Fitting a minibinder to a putative Xanthomonas toxin

An arginine in a loop, next to a lysine and just ahead of a run of small polar residues, marked the binding site on the target, a putative toxin from Xanthomonas. The binder was a helical protein of 92 residues. Every structure and binding effect described here was computed, not measured.

Target sequence: MASEIRVLDAIGEVKNTEKIVTSHGSTIPDFQNVRQVGEIKDTKRVSDTAQLKAQREHANNTGRDHVVVTGENTKVSKTVEQQSKVIRRDDLGPLK

Starting binder: SLSPAARRKIARVARFIAANRDRIFRRFDYLLRRLGLSAESNRFQDRATQAAFDYVLEQLGLEEDDDDDVNEVIMNLIFDAMADYVRRRAAA

Folding the sequences together gives this model.
């Protein structure tokens, strides 16, 4: 099952296909609208890698919030917690 | 700043990645080829780097560090190696 599709539907976002280009490289964020650019992380851990740095730079340059959607038990880096809006969902892994 | 033990652990990881880059990442060539994923795809990046993190630690007999800063350094080493692998493969 594609957790990305389920989560996008649940948060009222449409799948983004536009590539963004930043000083940290290029990435295709999972969703983007006039207020937010963001990523769905159905993963054990989330680290502040070039992927997220690029999205945050783009968010800052365009007046958007950078949003990272994770599971309730995901280990999220201190930098990501401090510099992005982290939204936790019980339908994303890992299980406790 | 990182402890001497943390620095040695990170150095072991860096050396393992440098020596085994193809072995670590070739296992995900199917995502690029069969699923039509691009190197900028977050689906590919997440799958490859999360699995590589676990694999590298397992191969070295290491566990995730209690210090999240150490784990973040390790993940960034893996992410950068994945990006380099993909770039070199695309140029071939």
């Amino acid at each position: 099952m594609a957790s990305e599709i389920r989560v996008l539907d649940a948060i009222g976002e449409v799948k983004n296909t536009e590539k963004i280009v930043t000083s940290h490289g290029s990435t295709i964020p999972d969703f983007q609208n006039v207020r937010q650019v963001g990523e769905i992380k159905d993963t054990k851990r989330v680290s502040d890698t070039a992927q997220l740095k690029a999205q945050r730079e783009h968010a800052n340059n365009t007046g958007r919030d950078h949003v990272v959607v994770t599971g309730e038990n995901t280990k999220v880096s201190k930098t990501v917690e401090q510099q992005s809006k982290v939204i936790r969902r019980d339908d994303l892994g890992p299980l406790k | 700043s990182l402890s001497p033990a943390a620095r040695r652990k990170i150095a072991r990881v860096a050396r393992f990645i440098a020596a085994n880059r193809d072995r670590i990442f070739r296992r995900f060539d199917y995502l690029l080829r069969r699923l039509g994923l691009s190197a900028e795809s977050n689906r590919f990046q997440d799958r490859a780097t999360q699995a590589a993190f676990d694999y590298v630690l397992e191969q070295l007999g290491l566990e995730e560090d209690d210090d999240d800063d150490v784990n973040e350094v390790i993940m960034n080493l893996i992410f950068d190696a994945m990006a380099d692998y993909v770039r070199r493969r695309a140029a071939a």

In the starting model, the binder's Gln50, Phe53, Asp54, Glu64 and Met75 surrounded that arginine, target Arg45. Binder helix 2 also reached target Glu39 and Gln51, while helix 3 followed target Ser47 through Gln51. Each variant was made from the best binder so far, the incumbent, and compared with it.

Our calculations indicated that glutamate 40 to asparagine, aspartate 46 to histidine and aspartate 69 to proline strongly disfavored complex formation. No reliable pose emerged. Binder Asp46 had formed a salt bridge with target Lys41, which histidine could not replace, and proline may have disturbed helix 3.

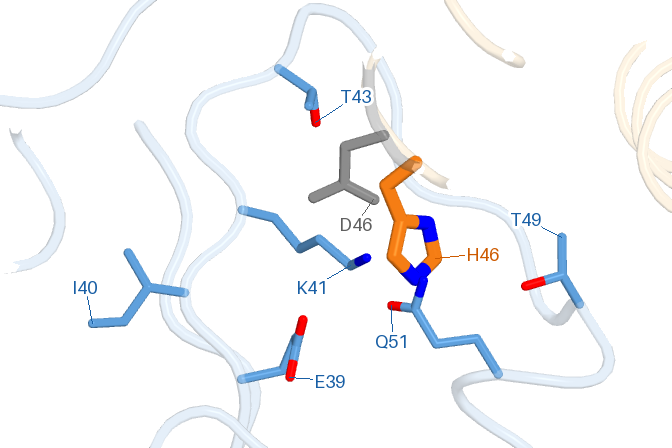
Aspartate 46 to histidine, overlaid on the earlier pose, with the old side chain gray, the new one orange and target residues including Glu39 and Lys41 blue. These views use one predicted model apiece and draw its polar contacts as dashes; some don't hold up in repeat predictions, and the text doesn't count them.

In silico, glutamate 64 to glutamine, glutamate 72 to glutamine and methionine 75 to valine lowered affinity sharply. The binder could not be placed with confidence. Neutralizing its loop residue Glu64 removed a charge paired with target Arg45, and valine was perhaps too short to cover target Arg45 and Ser47 as methionine had.

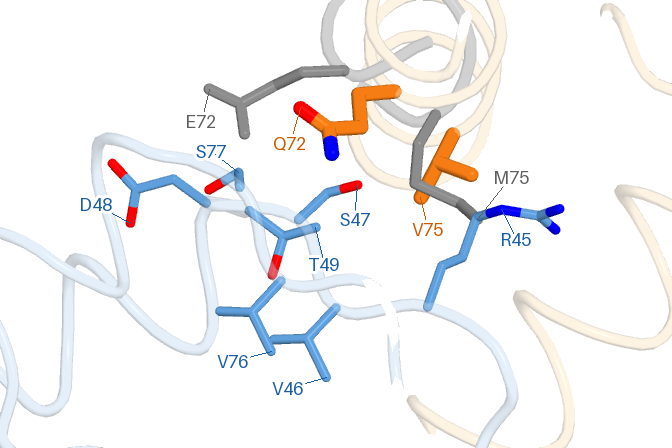
Glutamate 72 to glutamine and methionine 75 to valine, near target Arg45, Ser47 and Asp48.

Introducing phenylalanine 53 to isoleucine, aspartate 54 to methionine and glutamate 64 to glutamine greatly lowered predicted affinity. All three original side chains had touched target Arg45. With no dependable pose, I could only infer that stripping a ring and two carboxylates from that arginine was costly.

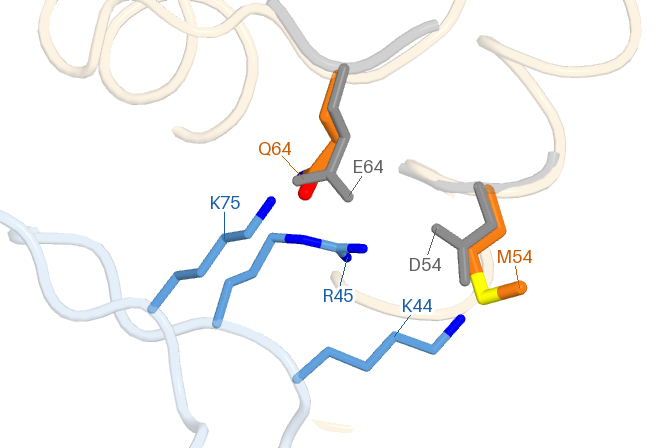
Aspartate 54 to methionine and glutamate 64 to glutamine, overlaid on the earlier pose near target Lys44 and Arg45.

With asparagine 42 to arginine and phenylalanine 53 to leucine in place, modelled engagement was far worse than the incumbent's. The pose was uncertain. Binder Asn42, in helix 2, had hydrogen bonded to target Thr27, Glu39, Gln51 and the Ile28 backbone, a network probably too compact for arginine.

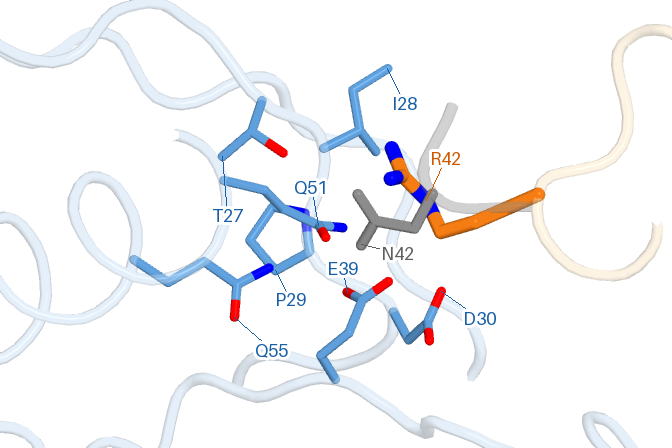
Asparagine 42 to arginine, among target Thr27, Ile28, Glu39 and Gln51.

The variant with serine 1 to glycine, aspartate 54 to glutamate and alanine 81 to glycine was a weaker predicted binder than the incumbent. Binder Asp54 had paired with target Lys44 and Arg45, whereas the longer glutamate only grazed Lys44, and binder Phe53 came off Arg45. Neither glycine held a target contact, though both could have loosened the binder.

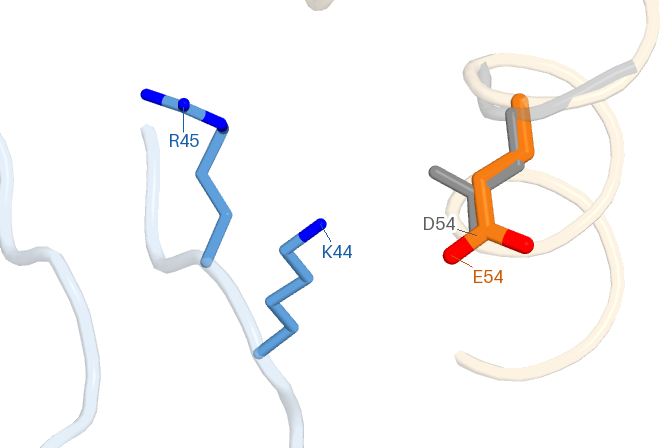
Aspartate 54 to glutamate, beside target Lys44 and Arg45.

With glutamate 64 to glutamine, glutamate 72 to arginine and phenylalanine 79 to leucine, computed binding came out far weaker. No convincing complex formed. In helix 3, binder Glu72 had hydrogen bonded to target Ser77 and the Asp48 backbone, probably as an acceptor, a role arginine could not fill. Binder Phe79 had covered target Thr49, Ala50 and Gln51.

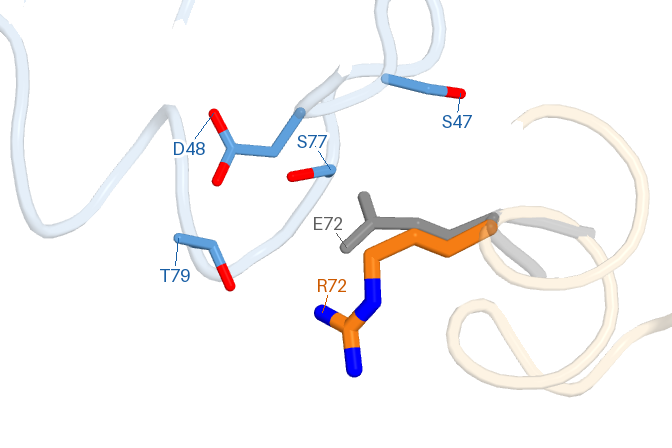
Glutamate 72 to arginine, overlaid on the earlier pose near target Asp48 and Ser77.

Our calculations indicated that asparagine 42 to methionine with aspartate 46 to asparagine disfavored complex formation. Methionine traded the hydrogen bond network for packing against target Gly25, Ala50 and Gln51. Binder Asn46 bonded to target Thr49 and Gln51 but lacked the bridge to Lys41. The new contacts apparently did not repay the losses.

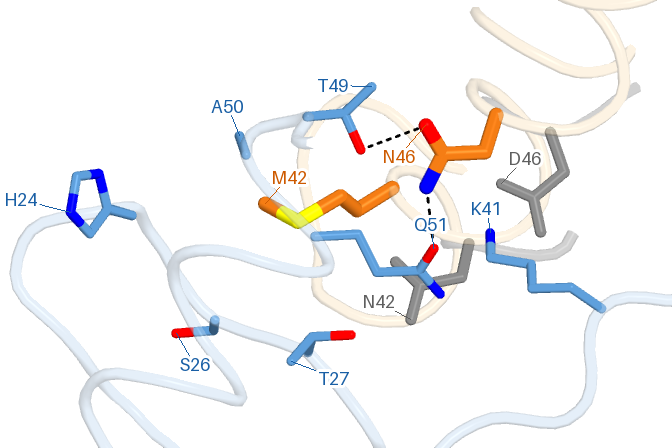
Asparagine 42 to methionine and aspartate 46 to asparagine near target Thr49 and Gln51, with the old binder overlaid on the new pose.

In silico, asparagine 42 to serine, asparagine 76 to alanine and phenylalanine 79 to tyrosine lowered affinity. Serine bonded to target Asp30 and Glu39 but no longer to Thr27, Ile28 or Gln51. Alanine lost touch with target Thr49, which became the tyrosine's only partner. New salt bridges elsewhere seemed insufficient compensation.

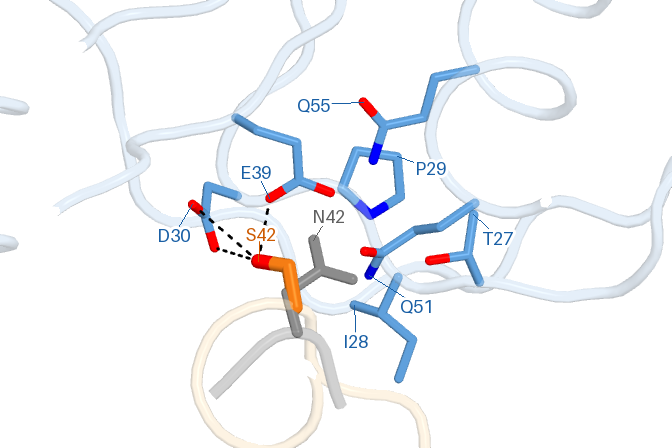
Asparagine 42 to serine, near target Thr27, Asp30 and Glu39.

Introducing leucine 31 to arginine, phenylalanine 53 to tryptophan and asparagine 71 to aspartate raised predicted affinity. Binder Trp53 kept the packing against target Arg45, and Asp71 added a salt bridge to it from a previously idle position, although binder Gln50 and Asp54 lost their bonds to that arginine. A broader ring and a new carboxylate plausibly suited its flat, charged guanidinium. Binder Arg31 made no lasting target contact. All three substitutions were carried forward.

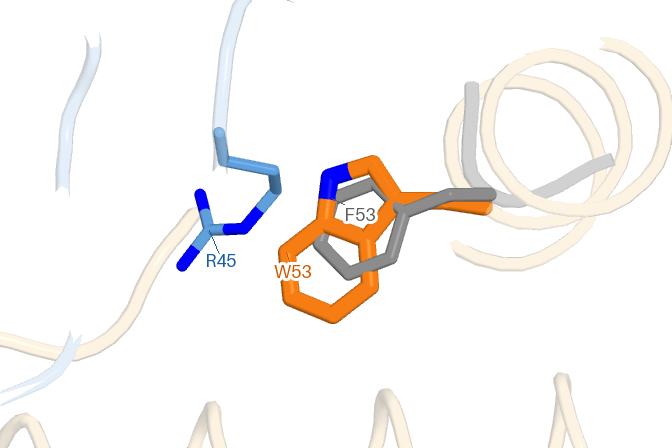
Phenylalanine 53 to tryptophan, beside target Arg45.

With arginine 43 to methionine and aspartate 54 to asparagine in place, the target was predicted to be engaged far worse than by the new incumbent. Methionine packed against target Met1 and Glu4, which arginine had only brushed, but binder Asn54 lost the salt bridge to target Lys44. That lost charge may have outweighed the packing.

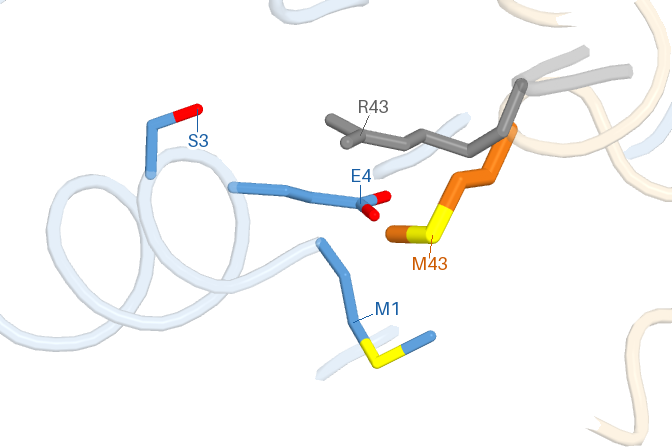
Arginine 43 to methionine, near target Met1 and Glu4.

The variant with arginine 47 to aspartate and glutamate 72 to glutamine was a far weaker binder in the calculations, without a trustworthy pose. Binder Arg47 had scarcely reached target Met1, while Glu72 had bonded to target Ser47, Ser77 and the Asp48 backbone. I suspected that an amide was a poor substitute for that carboxylate.

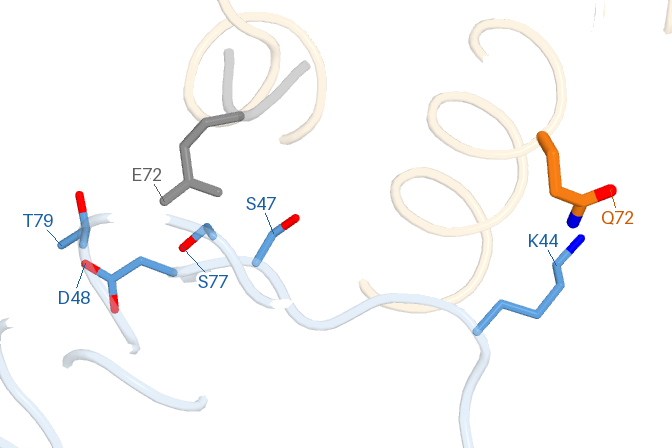
Glutamate 72 to glutamine, overlaid on the earlier pose near target Ser47, Asp48 and Ser77.

With asparagine 42 to methionine and glutamate 72 to asparagine, predicted binding came out far weaker. The placement was unresolved, but both hydrogen bond clusters were at stake: methionine lacked the amide that had met target Thr27 and Glu39, and asparagine probably fell short of target Ser77.

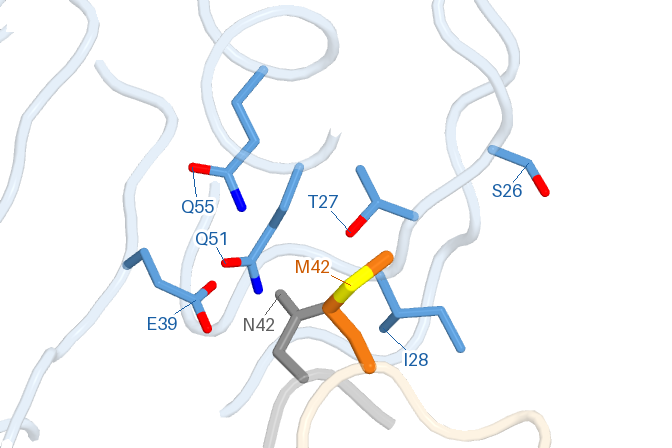
Asparagine 42 to methionine, among target Thr27, Glu39 and Gln51.

Our calculations indicated that phenylalanine 44 to tyrosine with aspartate 54 to glutamate favored complex formation. Binder Glu54 kept the bridge to target Lys44, and neither ring at position 44 made a steady target contact, so these contacts did not explain the gain. The same glutamate had appeared in a losing variant, suggesting that context mattered. Both substitutions were retained.

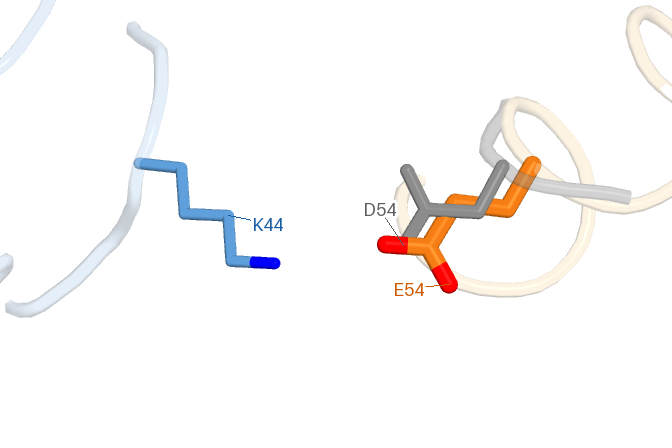
Aspartate 54 to glutamate, beside target Lys44.

In silico, arginine 43 to asparagine, aspartate 68 to glycine and phenylalanine 79 to arginine lowered affinity greatly and left no credible pose. In this incumbent, binder Arg43 had paired with target Glu4, Asp30 and Glu39, and binder Asp68 with target Lys75. Removing both charges, along with the ring over target Thr49, probably weakened several patches at once.

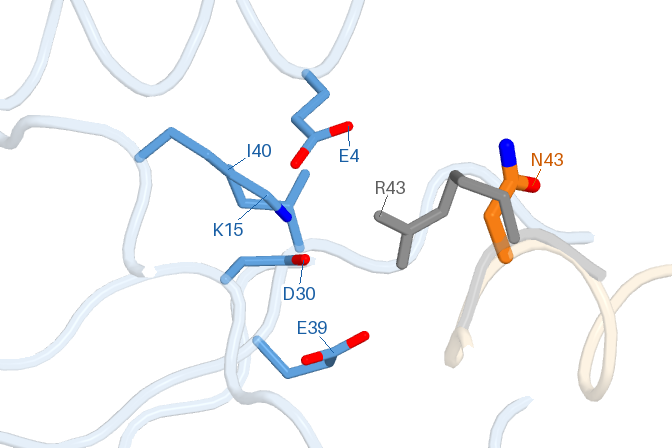
Arginine 43 to asparagine, overlaid on the earlier pose near target Glu4, Asp30 and Glu39.

Introducing glutamate 64 to glutamine, aspartate 67 to glutamate and glutamate 72 to serine cut predicted affinity steeply. Binder Gln64 still met target Arg45, but without the former salt bridges to it and Lys75. Serine lost the glutamate's hold on the target, and position 67 remained uninvolved. The pose shifted, and binder Asp71 lost its bridge too.

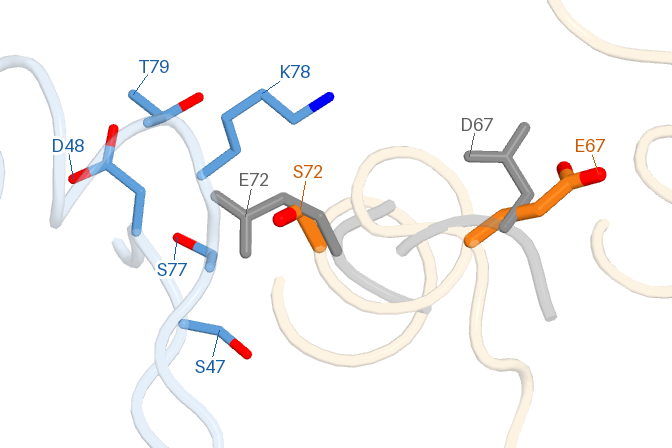
Glutamate 72 to serine and aspartate 67 to glutamate, with target Ser47, Asp48, Ser77 and Lys78.

With glutamate 64 to arginine and glutamate 72 to leucine in place, modelled engagement was far worse. No pose could be trusted. Arginine would presumably have been repelled by target Arg45 and Lys75, and leucine's side chain offered no hydrogen bonds to target Asp48 or Ser77.

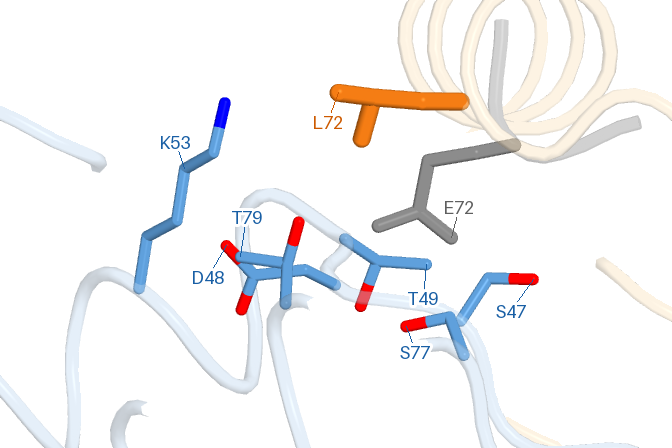
Glutamate 72 to leucine, near target Ser47, Asp48 and Ser77.

The variant with glutamate 64 to asparagine and asparagine 76 to tyrosine was a much weaker predicted binder. Tyrosine kept the contacts with target Thr49 and the Asp48 backbone and added packing against Asp48. Binder Asn64, however, hardly reached target Arg45 and lost both salt bridges, making it the likelier cause.

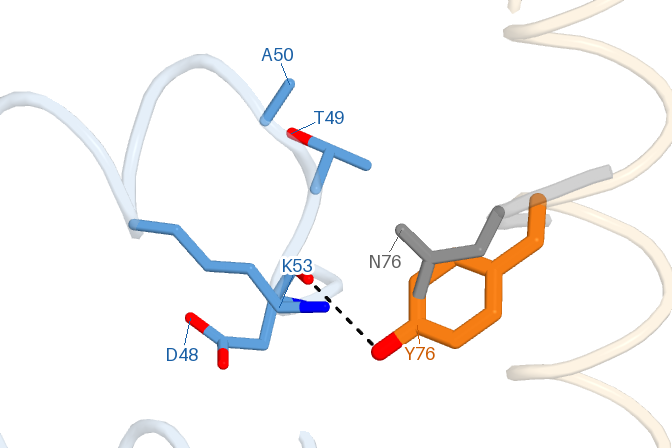
Asparagine 76 to tyrosine, beside target Asp48 and Thr49.

With leucine 2 to phenylalanine, methionine 75 to aspartate and alanine 81 to glycine, computed binding came out stronger than the incumbent's. Binder Asp75 preserved methionine's packing against target Arg45 and Ser47 and added a hydrogen bond to Ser47. A carboxylate plausibly suited that polar, basic spot, although the other two substitutions could have acted without steady target contacts. All three were kept.

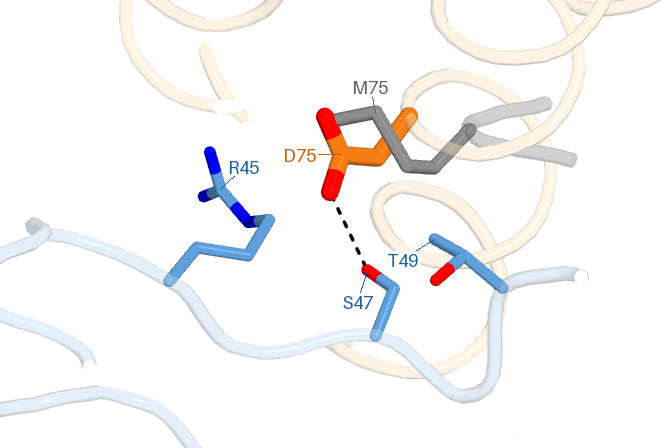
Methionine 75 to aspartate, beside target Arg45 and Ser47.

Our calculations indicated that arginine 43 to aspartate with glutamate 72 to leucine strongly disfavored complex formation. The binder found no well-defined position. Aspartate reversed a charge that had paired with target Glu4, and leucine again removed the group that had bonded to target Ser77 and the Asp48 backbone.

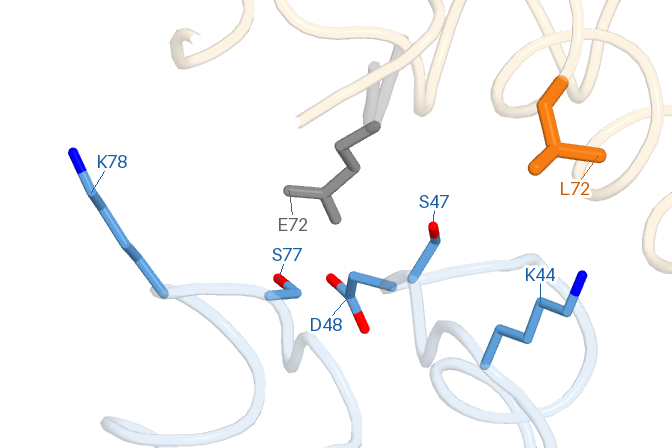
Glutamate 72 to leucine, overlaid on the earlier pose near target Ser47, Asp48 and Ser77.

The best design overall was therefore the incumbent carrying Phe2, Arg31, Tyr44, Trp53, Glu54, Asp71, Asp75 and Gly81. It was predicted to bind far better than the starting design, through a confidently modelled interface.

Final binder: SFSPAARRKIARVARFIAANRDRIFRRFDYRLRRLGLSAESNRYQDRATQAAWEYVLEQLGLEEDDDDDVDEVIDNLIFDGMADYVRRRAAA

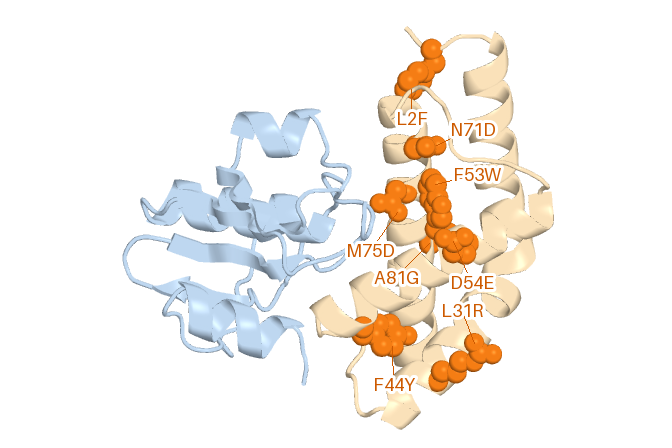
The final complex, with the target pale blue, the binder pale orange and side chains that differ from the start as orange spheres.

The predictions favored a binder that surrounded target Arg45 with a broad aromatic ring at position 53 and carboxylates at 64, 71 and 75, the last also bonding to target Ser47. Binder acids at 40, 46, 68 and 69 met target Lys19, Lys41, Lys75 and Lys78, respectively. Every incumbent also had an acid at 54, although it held no steady contact in the final model. Beyond that charge pairing, the favored binder kept Glu72 for target Ser77 and the Asp48 backbone, a compact Asn42 for target Thr27, Ile28, Glu39 and Gln51, Arg43 for target Glu4, and Phe79 against target Thr49 and Gln51.

Because substitutions always came in groups, each individual role remained an inference. Still, the calculations consistently argued against neutralizing or reversing the binder's charges at 43, 46, 54, 64 or 72, and against replacing Asn42 or Phe79. Even an amide of similar shape appeared to be a poor stand-in for those acids, and added packing did not rescue the variants that gave up these polar contacts.